The binder side of a small-protein interface with VapC, one swap at a time

The target is the ribonuclease VapC from Hyphomicrobiales, and the binder is a 67-residue minibinder.

Target sequence: MVVLLDTNVVSALRRPERQDIAFRTCLAGIDSETSFLSAITIMELRFGVQQEQKRNPIFSADLEKWLNEVVLINYSGRILPFDTAVALRTGTLATPNKRPSSDAMIAATALEHRLTVVTRNISNFESLGVPCLNPWAFQG

Starting binder sequence: SEERRRRLEEERRAYEAMKRAEERLKRAVRRVKSAGGEELAEAKRELRRATKEFLRAAKRYLEARDQ

A model of the two together, with the target as the first chain:
Amino acid sequence: MVVLLDTNVVSALRRPERQDIAFRTCLAGIDSETSFLSAITIMELRFGVQQEQKRNPIFSADLEKWLNEVVLINYSGRILPFDTAVALRTGTLATPNKRPSSDAMIAATALEHRLTVVTRNISNFESLGVPCLNPWAFQG
Amino acid sequence: SEERRRRLEEERRAYEAMKRAEERLKRAVRRVKSAGGEELAEAKRELRRATKEFLRAAKRYLEARDQ
């Protein structure tokens, strides 16, 4: 199983000691060296830094440091681009009258490469036709 | 049946090819983490090649398994 980690999973991995046993057991069985991220996840993490800037500037600075020194370093070369092929596929997943969500962009990335999405939001990804796994509901 | 045996053998070969590509990718990831200077540029090029090969091999395995 080759996985694409959704933003909520990557965020949880910042403090794995704060996650429940199901999450930790699930992620222990996933090889981080062969796990992938979407560029859309990087965008979402950077937006999170921006949103915290005014409210919690010390925390925002900590998040930015973690993004730049941990996430971008650890996943260097394994952050999948939102390229033309993925963009075209994303357009097939959008419903009429709705702009593609970030979840649709992540799902299209996973579908293009036949990856399983690891996410807390199973229903969002199942409705888009991508295989997914919720590590917080993992039963070993 | 002979057809079933051939499909299982094709799946096995695709799995083994994926595992070789996985090891190449893991080595490339570790190399980038330890490299510096001009070595880093070459390590990054190898990481890109290893990533593409792993994704392709994994896709071929899934196709063979799901026949």

Every structure and every effect on binding described here was computed by a structure prediction model scoring the interface; none was measured.

The first round makes one swap in the binder's second helix, K44L. Our model estimated that K44L greatly diminished binding, so the starting design remains the best design so far. K44 has no steady contact with the target, and with L44 the model no longer settles on a placement for the binder. The contacts therefore don't explain the loss. What the round does show is that a residue outside the contact list can still matter to the prediction.

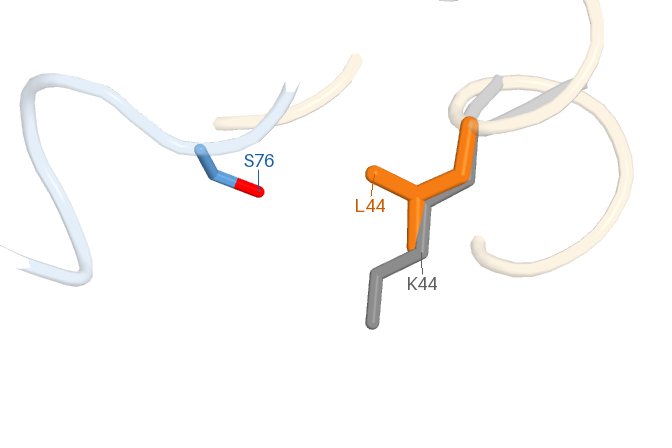
Close-up of K44L laid onto the earlier design's pose, with the old side chain gray, the new one orange and the target's S76 blue. Each close-up shows one of several predicted models, with close polar atoms joined by dashes; the text counts only contacts that most of the models share.

The next round combines three swaps: E22L and K26E in helix 1, and K59Q in helix 2. Together they render the binder far less potent at binding the target, by the model's prediction, and none is kept. In the best design so far, E22 rests on the target's T34 but sits near D31, which carries the same charge. K26 forms a salt bridge with D31 and also lies against E33 and T34, while K59 packs against R114. The variant has no reliable pose, so its new contacts are unknown. K26E probably hurts, since it puts a negative charge where a positive one had been paired with D31, but the three effects can't be separated.

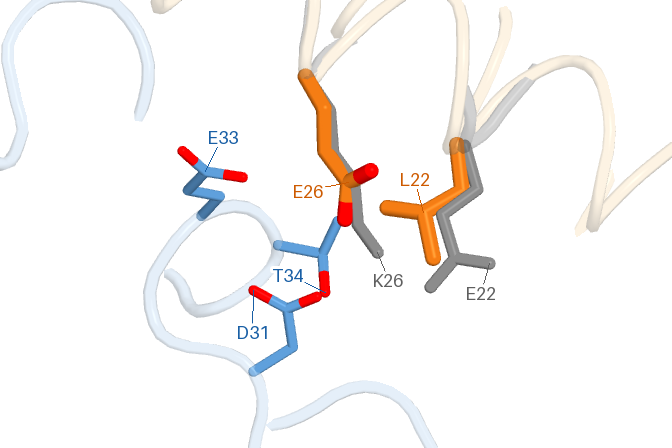
Close-up of K26E and E22L laid onto the earlier design's pose, with the target's D31, E33 and T34.

L25M follows, a single swap in helix 1. In our computational screen, L25M was predicted to weaken binding by a wide margin, and L25 stays. L25 packs against the target's T34. Methionine is also hydrophobic, so lost greasy character can't be the reason; its longer, more flexible side chain may suit this spot less well. With M25 the model finds no dependable placement, so that remains a guess.

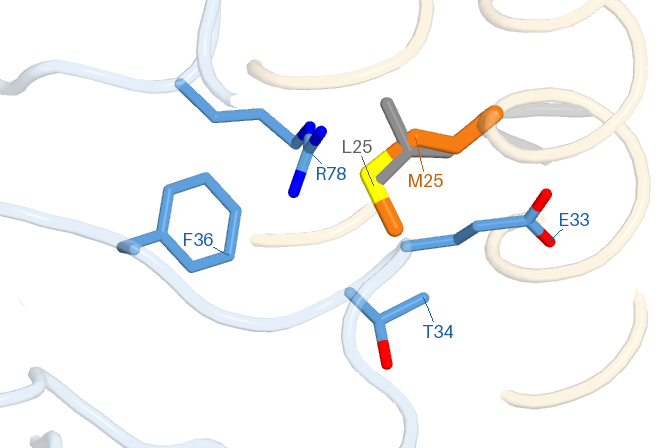
Close-up of L25M laid onto the earlier design's pose, with the target's E33, T34, F36 and R78.

Another round joins R30H in helix 1 with L47K and L62I in helix 2. For the R30H, L47K, L62I variant, predicted affinity for the target relative to the best design so far falls steeply, and all three swaps are dropped. R30 had a salt bridge with the target's E33, L47 packed on G77, and L62 packed on R114. No trustworthy pose shows what replaces them. A likely contributor is L47K, which puts a charge where a hydrophobic side chain had packed, though the round can't single it out.

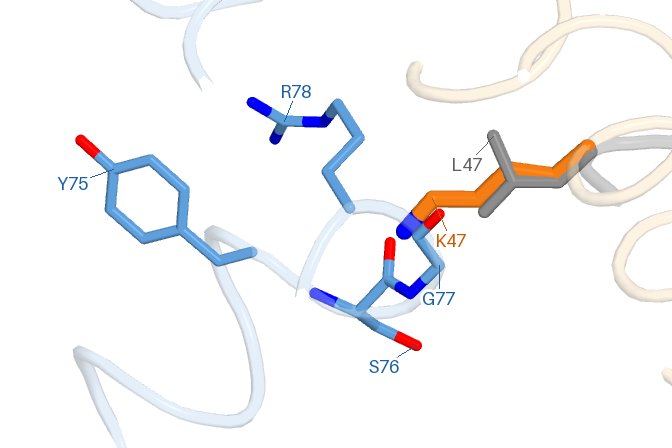
Close-up of L47K laid onto the earlier design's pose, with the target's Y75, S76, G77 and R78.

E22D in helix 1 is now tried with L55T and E63R in helix 2. Our model estimated that this trio greatly diminished binding, and the best design so far is unchanged. L55 packs against the target's F36 and H113, and E63 only grazes R114. The variant's pose is too uncertain to read. Threonine is smaller and more polar than leucine, and R63 would bring a positive charge towards the positive R114, so either swap could plausibly contribute.

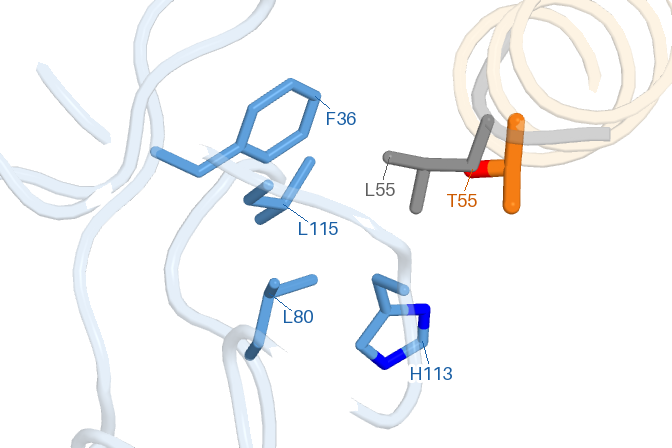
Close-up of L55T laid onto the earlier design's pose, with the target's F36, L80, H113 and L115.

The following round changes V29E and R30L in helix 1 and L47A in helix 2. The combination renders the binder far less potent at binding the target in the model's estimate, and it is set aside. V29 had packed on the target's R78, R30 had paired with E33, and L47 had packed on G77. Again the model commits to no pose. R30L removes the positive charge that paired with E33, and L47A shrinks a packing side chain; both could cost binding, but their shares are unknown.

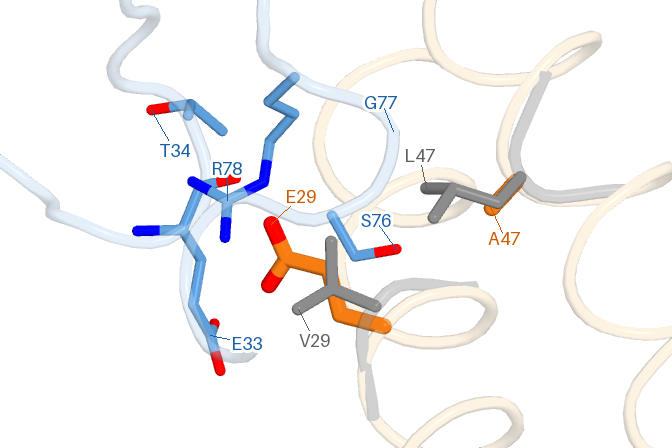
Close-up of V29E and L47A laid onto the earlier design's pose, with the target's E33, T34, S76, G77 and R78.

A58R is a single swap in helix 2. In our computational screen, A58R was predicted to strengthen binding clearly, so R58 is carried forward. A58 had only brushed the target's V2. R58 packs on V2, and its side chain hydrogen-bonds to the backbone of H113 and R114. Some contacts disappear elsewhere: F54 with T34, L55 with H113, and K59 with R114. The long, polar arginine presumably more than repays those losses.

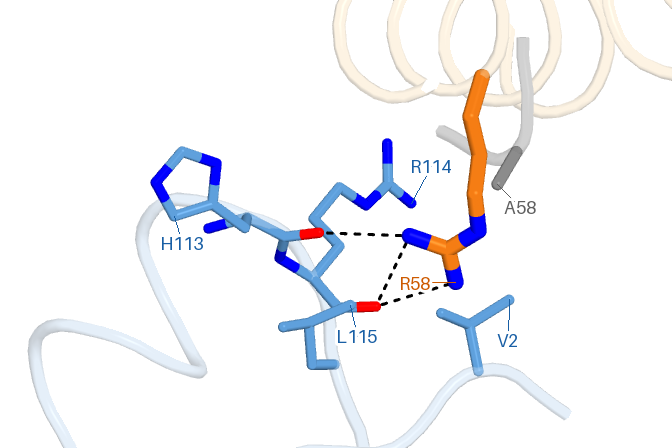
Close-up of A58R with the target's V2, H113, R114 and L115.

With R58 in place, K26N in helix 1 is combined with L47H and L62S in helix 2. For the K26N, L47H, L62S variant, predicted affinity for the target relative to the best design so far drops sharply, and the swaps are discarded. K26 held its salt bridge with the target's D31, L47 now packed on both S76 and G77, and L62 packed on R114. The variant's placement is unreliable. Asparagine has no charge to pair with D31, and the two leucines give way to more polar residues, so weaker pairing and weaker packing are both reasonable suspects.

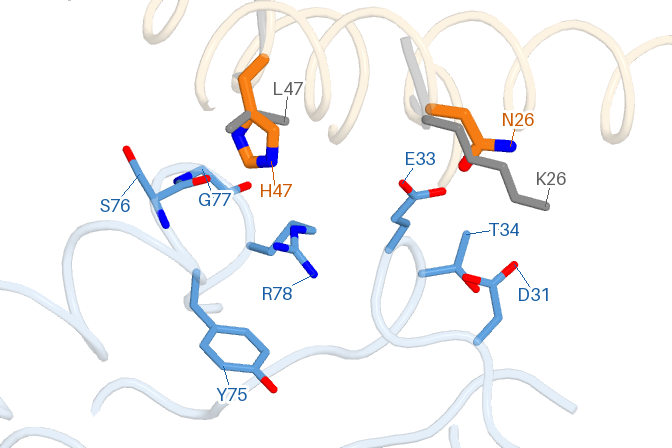
Close-up of L47H and K26N laid onto the earlier design's pose, with the target's D31, E33, T34, Y75, S76, G77 and R78.

The next three swaps are G36S, in the loop between the helices, and R56E and E63D, both in helix 2. Our model estimated that together they clearly boosted binding, and all three are carried forward. Residues 36 and 56 have no steady target contact before or after. At position 63, the old glutamate barely reached the target's R114, whereas D63 forms a salt bridge with it. That new charge pair is the only visible gain among the swapped positions, but the round doesn't prove that E63D deserves the credit.

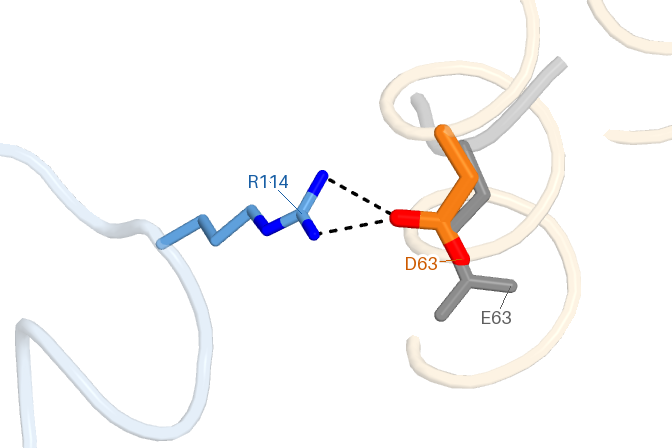
Close-up of E63D with the target's R114.

E22Y then changes one residue in helix 1. It renders the binder far less potent at binding the target, according to the prediction, and E22 is retained. This is surprising from the contacts alone: Y22 still packs on the target's T34, and it swaps an uncomfortable like charge near D31 for a hydrogen bond to that residue. K26 does lose its packing on T34, so the bulkier tyrosine may disturb its neighbour, but that seems a small change for so large a drop.

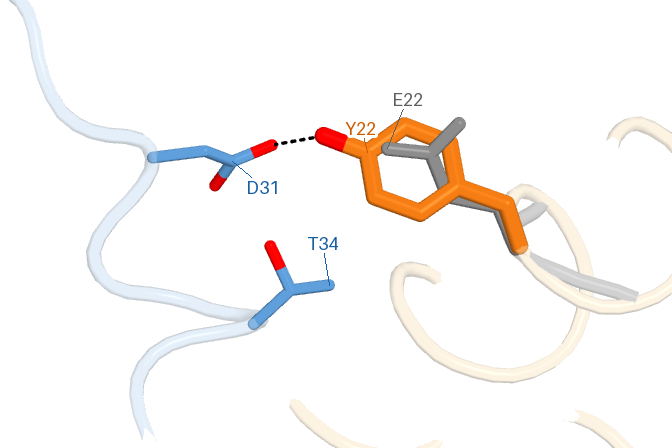
Close-up of E22Y with the target's D31 and T34.

Another combination brings E22D and K26F in helix 1 together with L47F in helix 2. In our computational screen, this trio was predicted to weaken binding severely, and the best design so far stands. K26's salt bridge with the target's D31 and L47's packing on S76 and G77 were both at stake, and the model offers no firm pose for what follows. Phenylalanine can't supply the positive charge that K26 gave, which probably hurts, though the other two swaps may contribute too.

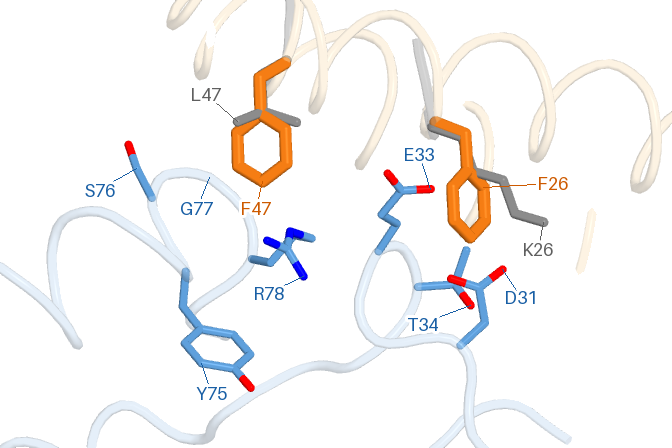
Close-up of K26F and L47F laid onto the earlier design's pose, with the target's D31, E33, T34, Y75, S76, G77 and R78.

V29N in helix 1 is tested with F54L and D63E in helix 2. For the V29N, F54L, D63E variant, predicted affinity for the target relative to the best design so far falls heavily, and none of the three is kept. This time there is a pose to read. N29 gains hydrogen bonds to R78 and to the backbone of E33, and L54 packs on T34 and F36 but loses V2. E63 only grazes R114, R30 loses its salt bridge with E33, and R58 loses its hydrogen bond to H113. The lost charge pairs may outweigh N29's new polar contacts.

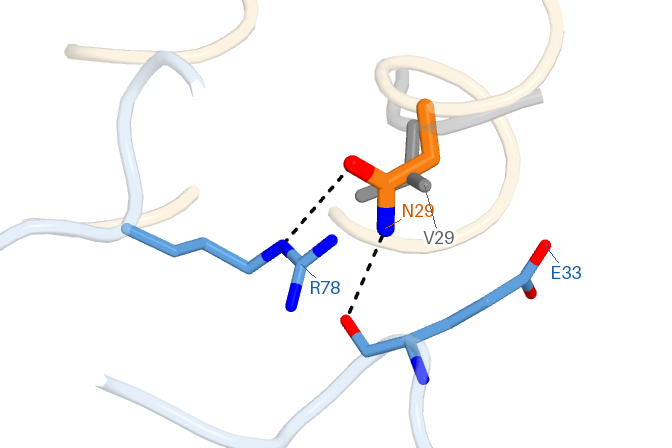
Close-up of V29N with the target's E33 and R78.

K59I is a lone swap in helix 2. Our model estimated that K59I left binding about the same, so it is not carried forward. K59 sits near the target's R114 with the same positive charge, while I59 packs against R114. Removing that repulsion looks helpful on paper, yet the prediction shows no real benefit, and the contacts don't say why.

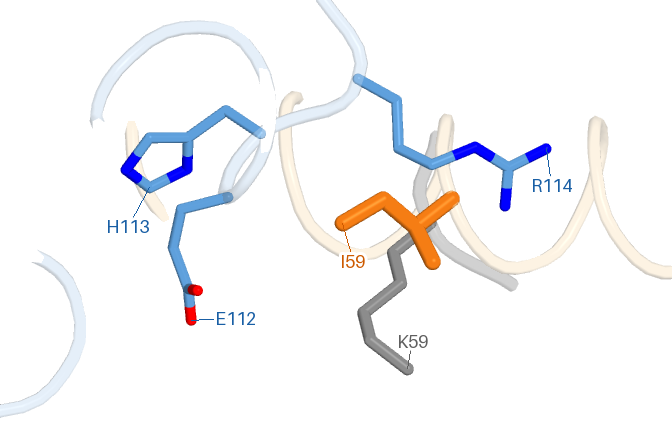
Close-up of K59I with the target's E112, H113 and R114.

R58K revisits the arginine gained earlier. It renders the binder far less potent at binding the target, the model predicts, and R58 stays. K58 keeps the positive charge, the packing on the target's V2 and a hydrogen bond to the backbone of R114, but loses the one to H113. E22 also loses its packing on T34. Charge alone is evidently not enough here; arginine's greater capacity for hydrogen bonding is the likely difference.

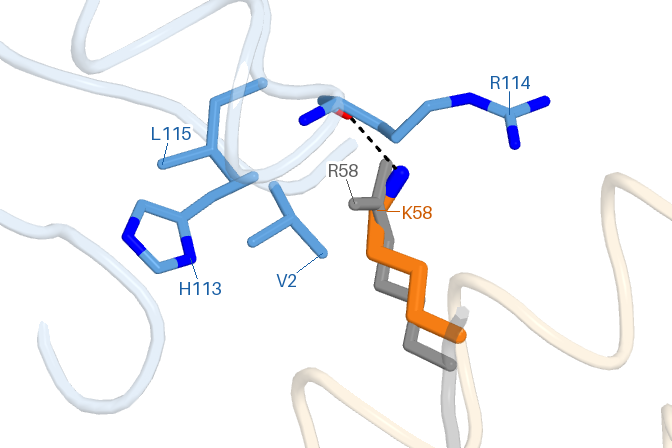
Close-up of R58K with the target's V2, H113, R114 and L115.

E22D, seen before only in company, now stands alone. In our computational screen, E22D was predicted to weaken binding, plainly but less drastically than many other variants, and E22 is kept. Glutamate packs on the target's T34, while the shorter D22 barely reaches it. Both carry the same negative charge, so lost reach is the likeliest reason.

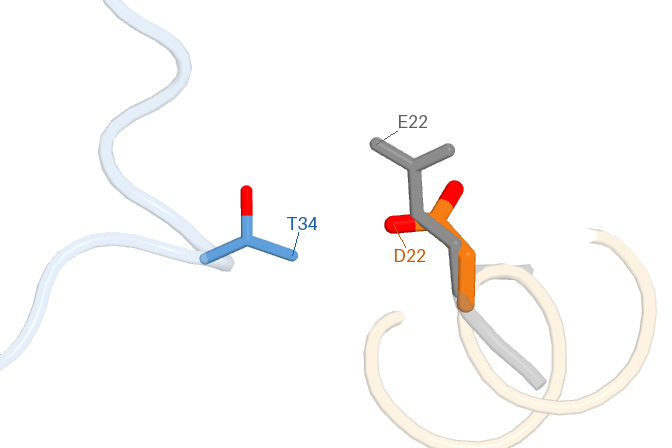
Close-up of E22D with the target's T34.

V29K in helix 1 is joined by R58M and L62W in helix 2. For the V29K, R58M, L62W variant, predicted affinity for the target relative to the best design so far plunges, and the swaps are rejected. V29 had packed on the target's R78, L62 on R114, and R58 had held V2 and the backbone of H113 and R114. No settled pose emerges. Methionine can't make R58's side-chain hydrogen bonds, a probable cost, while V29K brings a positive charge towards R78.

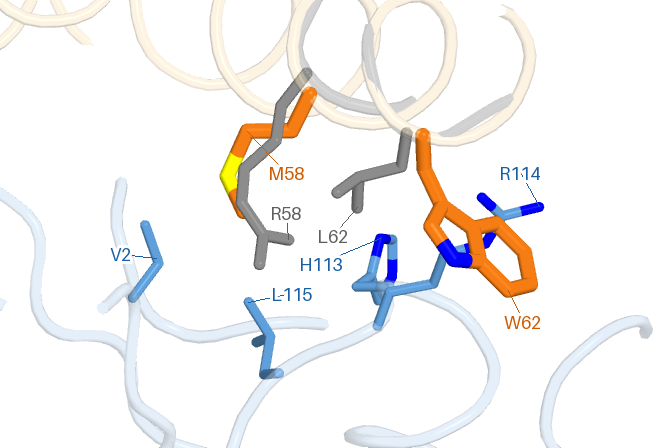
Close-up of R58M and L62W laid onto the earlier design's pose, with the target's V2, H113, R114 and L115.

E22D and R30S in helix 1 are paired with L55F in helix 2. Our model estimated that this set greatly diminished binding, so the best design so far is again unchanged. F55 reaches more of the target than L55 did, touching F36, L80, H113 and L115 instead of F36 alone. But D22 barely meets T34, S30 has no steady contact in place of the salt bridge with E33, K26 loses T34, and T51 loses F36. The broader aromatic packing apparently doesn't make up for these losses, though L55F on its own remains untested.

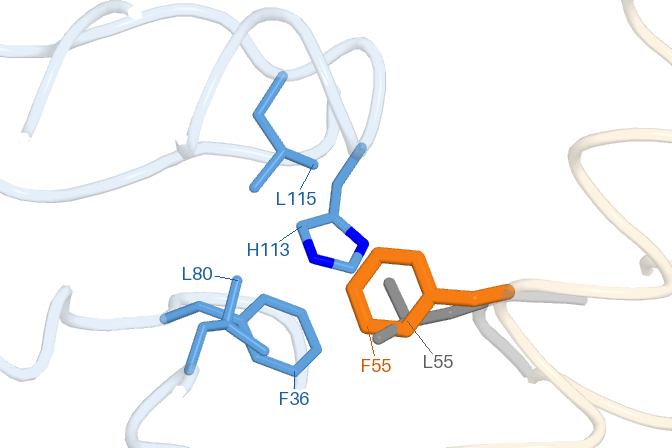
Close-up of L55F with the target's F36, L80, H113 and L115.

The overall best design therefore carries four swaps from the start, A58R, G36S, R56E and E63D, and is predicted to bind far better than the starting design.

Final binder sequence: SEERRRRLEEERRAYEAMKRAEERLKRAVRRVKSASGEELAEAKRELRRATKEFLEARKRYLDARDQ

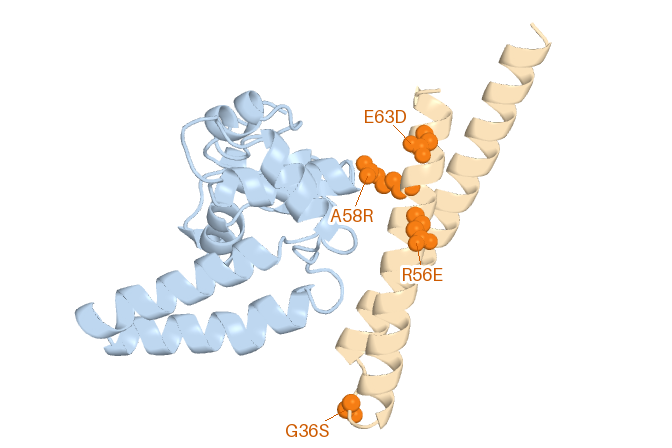
The whole final complex, with the target pale blue, the binder pale orange and the side chains that differ from the start shown as orange spheres.

For this target, the predictions favor a binder whose two helices divide the work. On helix 1, positive side chains at 26 and 30 face the target's acidic D31 and E33. Every variant that removed either charge fared far worse, though always alongside other swaps. Position 22 favors glutamate: aspartate seems too short, and tyrosine fails for reasons the contacts leave unclear. Keep L25, since even methionine was heavily penalized, and treat V29 cautiously, because its replacements were never tested alone.

On helix 2, the clearest lesson is arginine at 58, where it packs on V2 and hydrogen-bonds to the backbone of H113 and R114; lysine is a poor substitute. Near the positive R114, aspartate at 63 looks favorable, with its exact share unproven, while 59 tolerates either lysine or isoleucine. Leucines at 47, 55 and 62 and phenylalanine at 54 supply packing, and no combination that altered them was favored. Avoid giving up the charge pairs with D31 and E33, avoid polar replacements in the leucine positions, and don't assume that a residue without contacts, such as K44, is free to change. More contacts don't guarantee a better prediction, so promising swaps are best tested alone.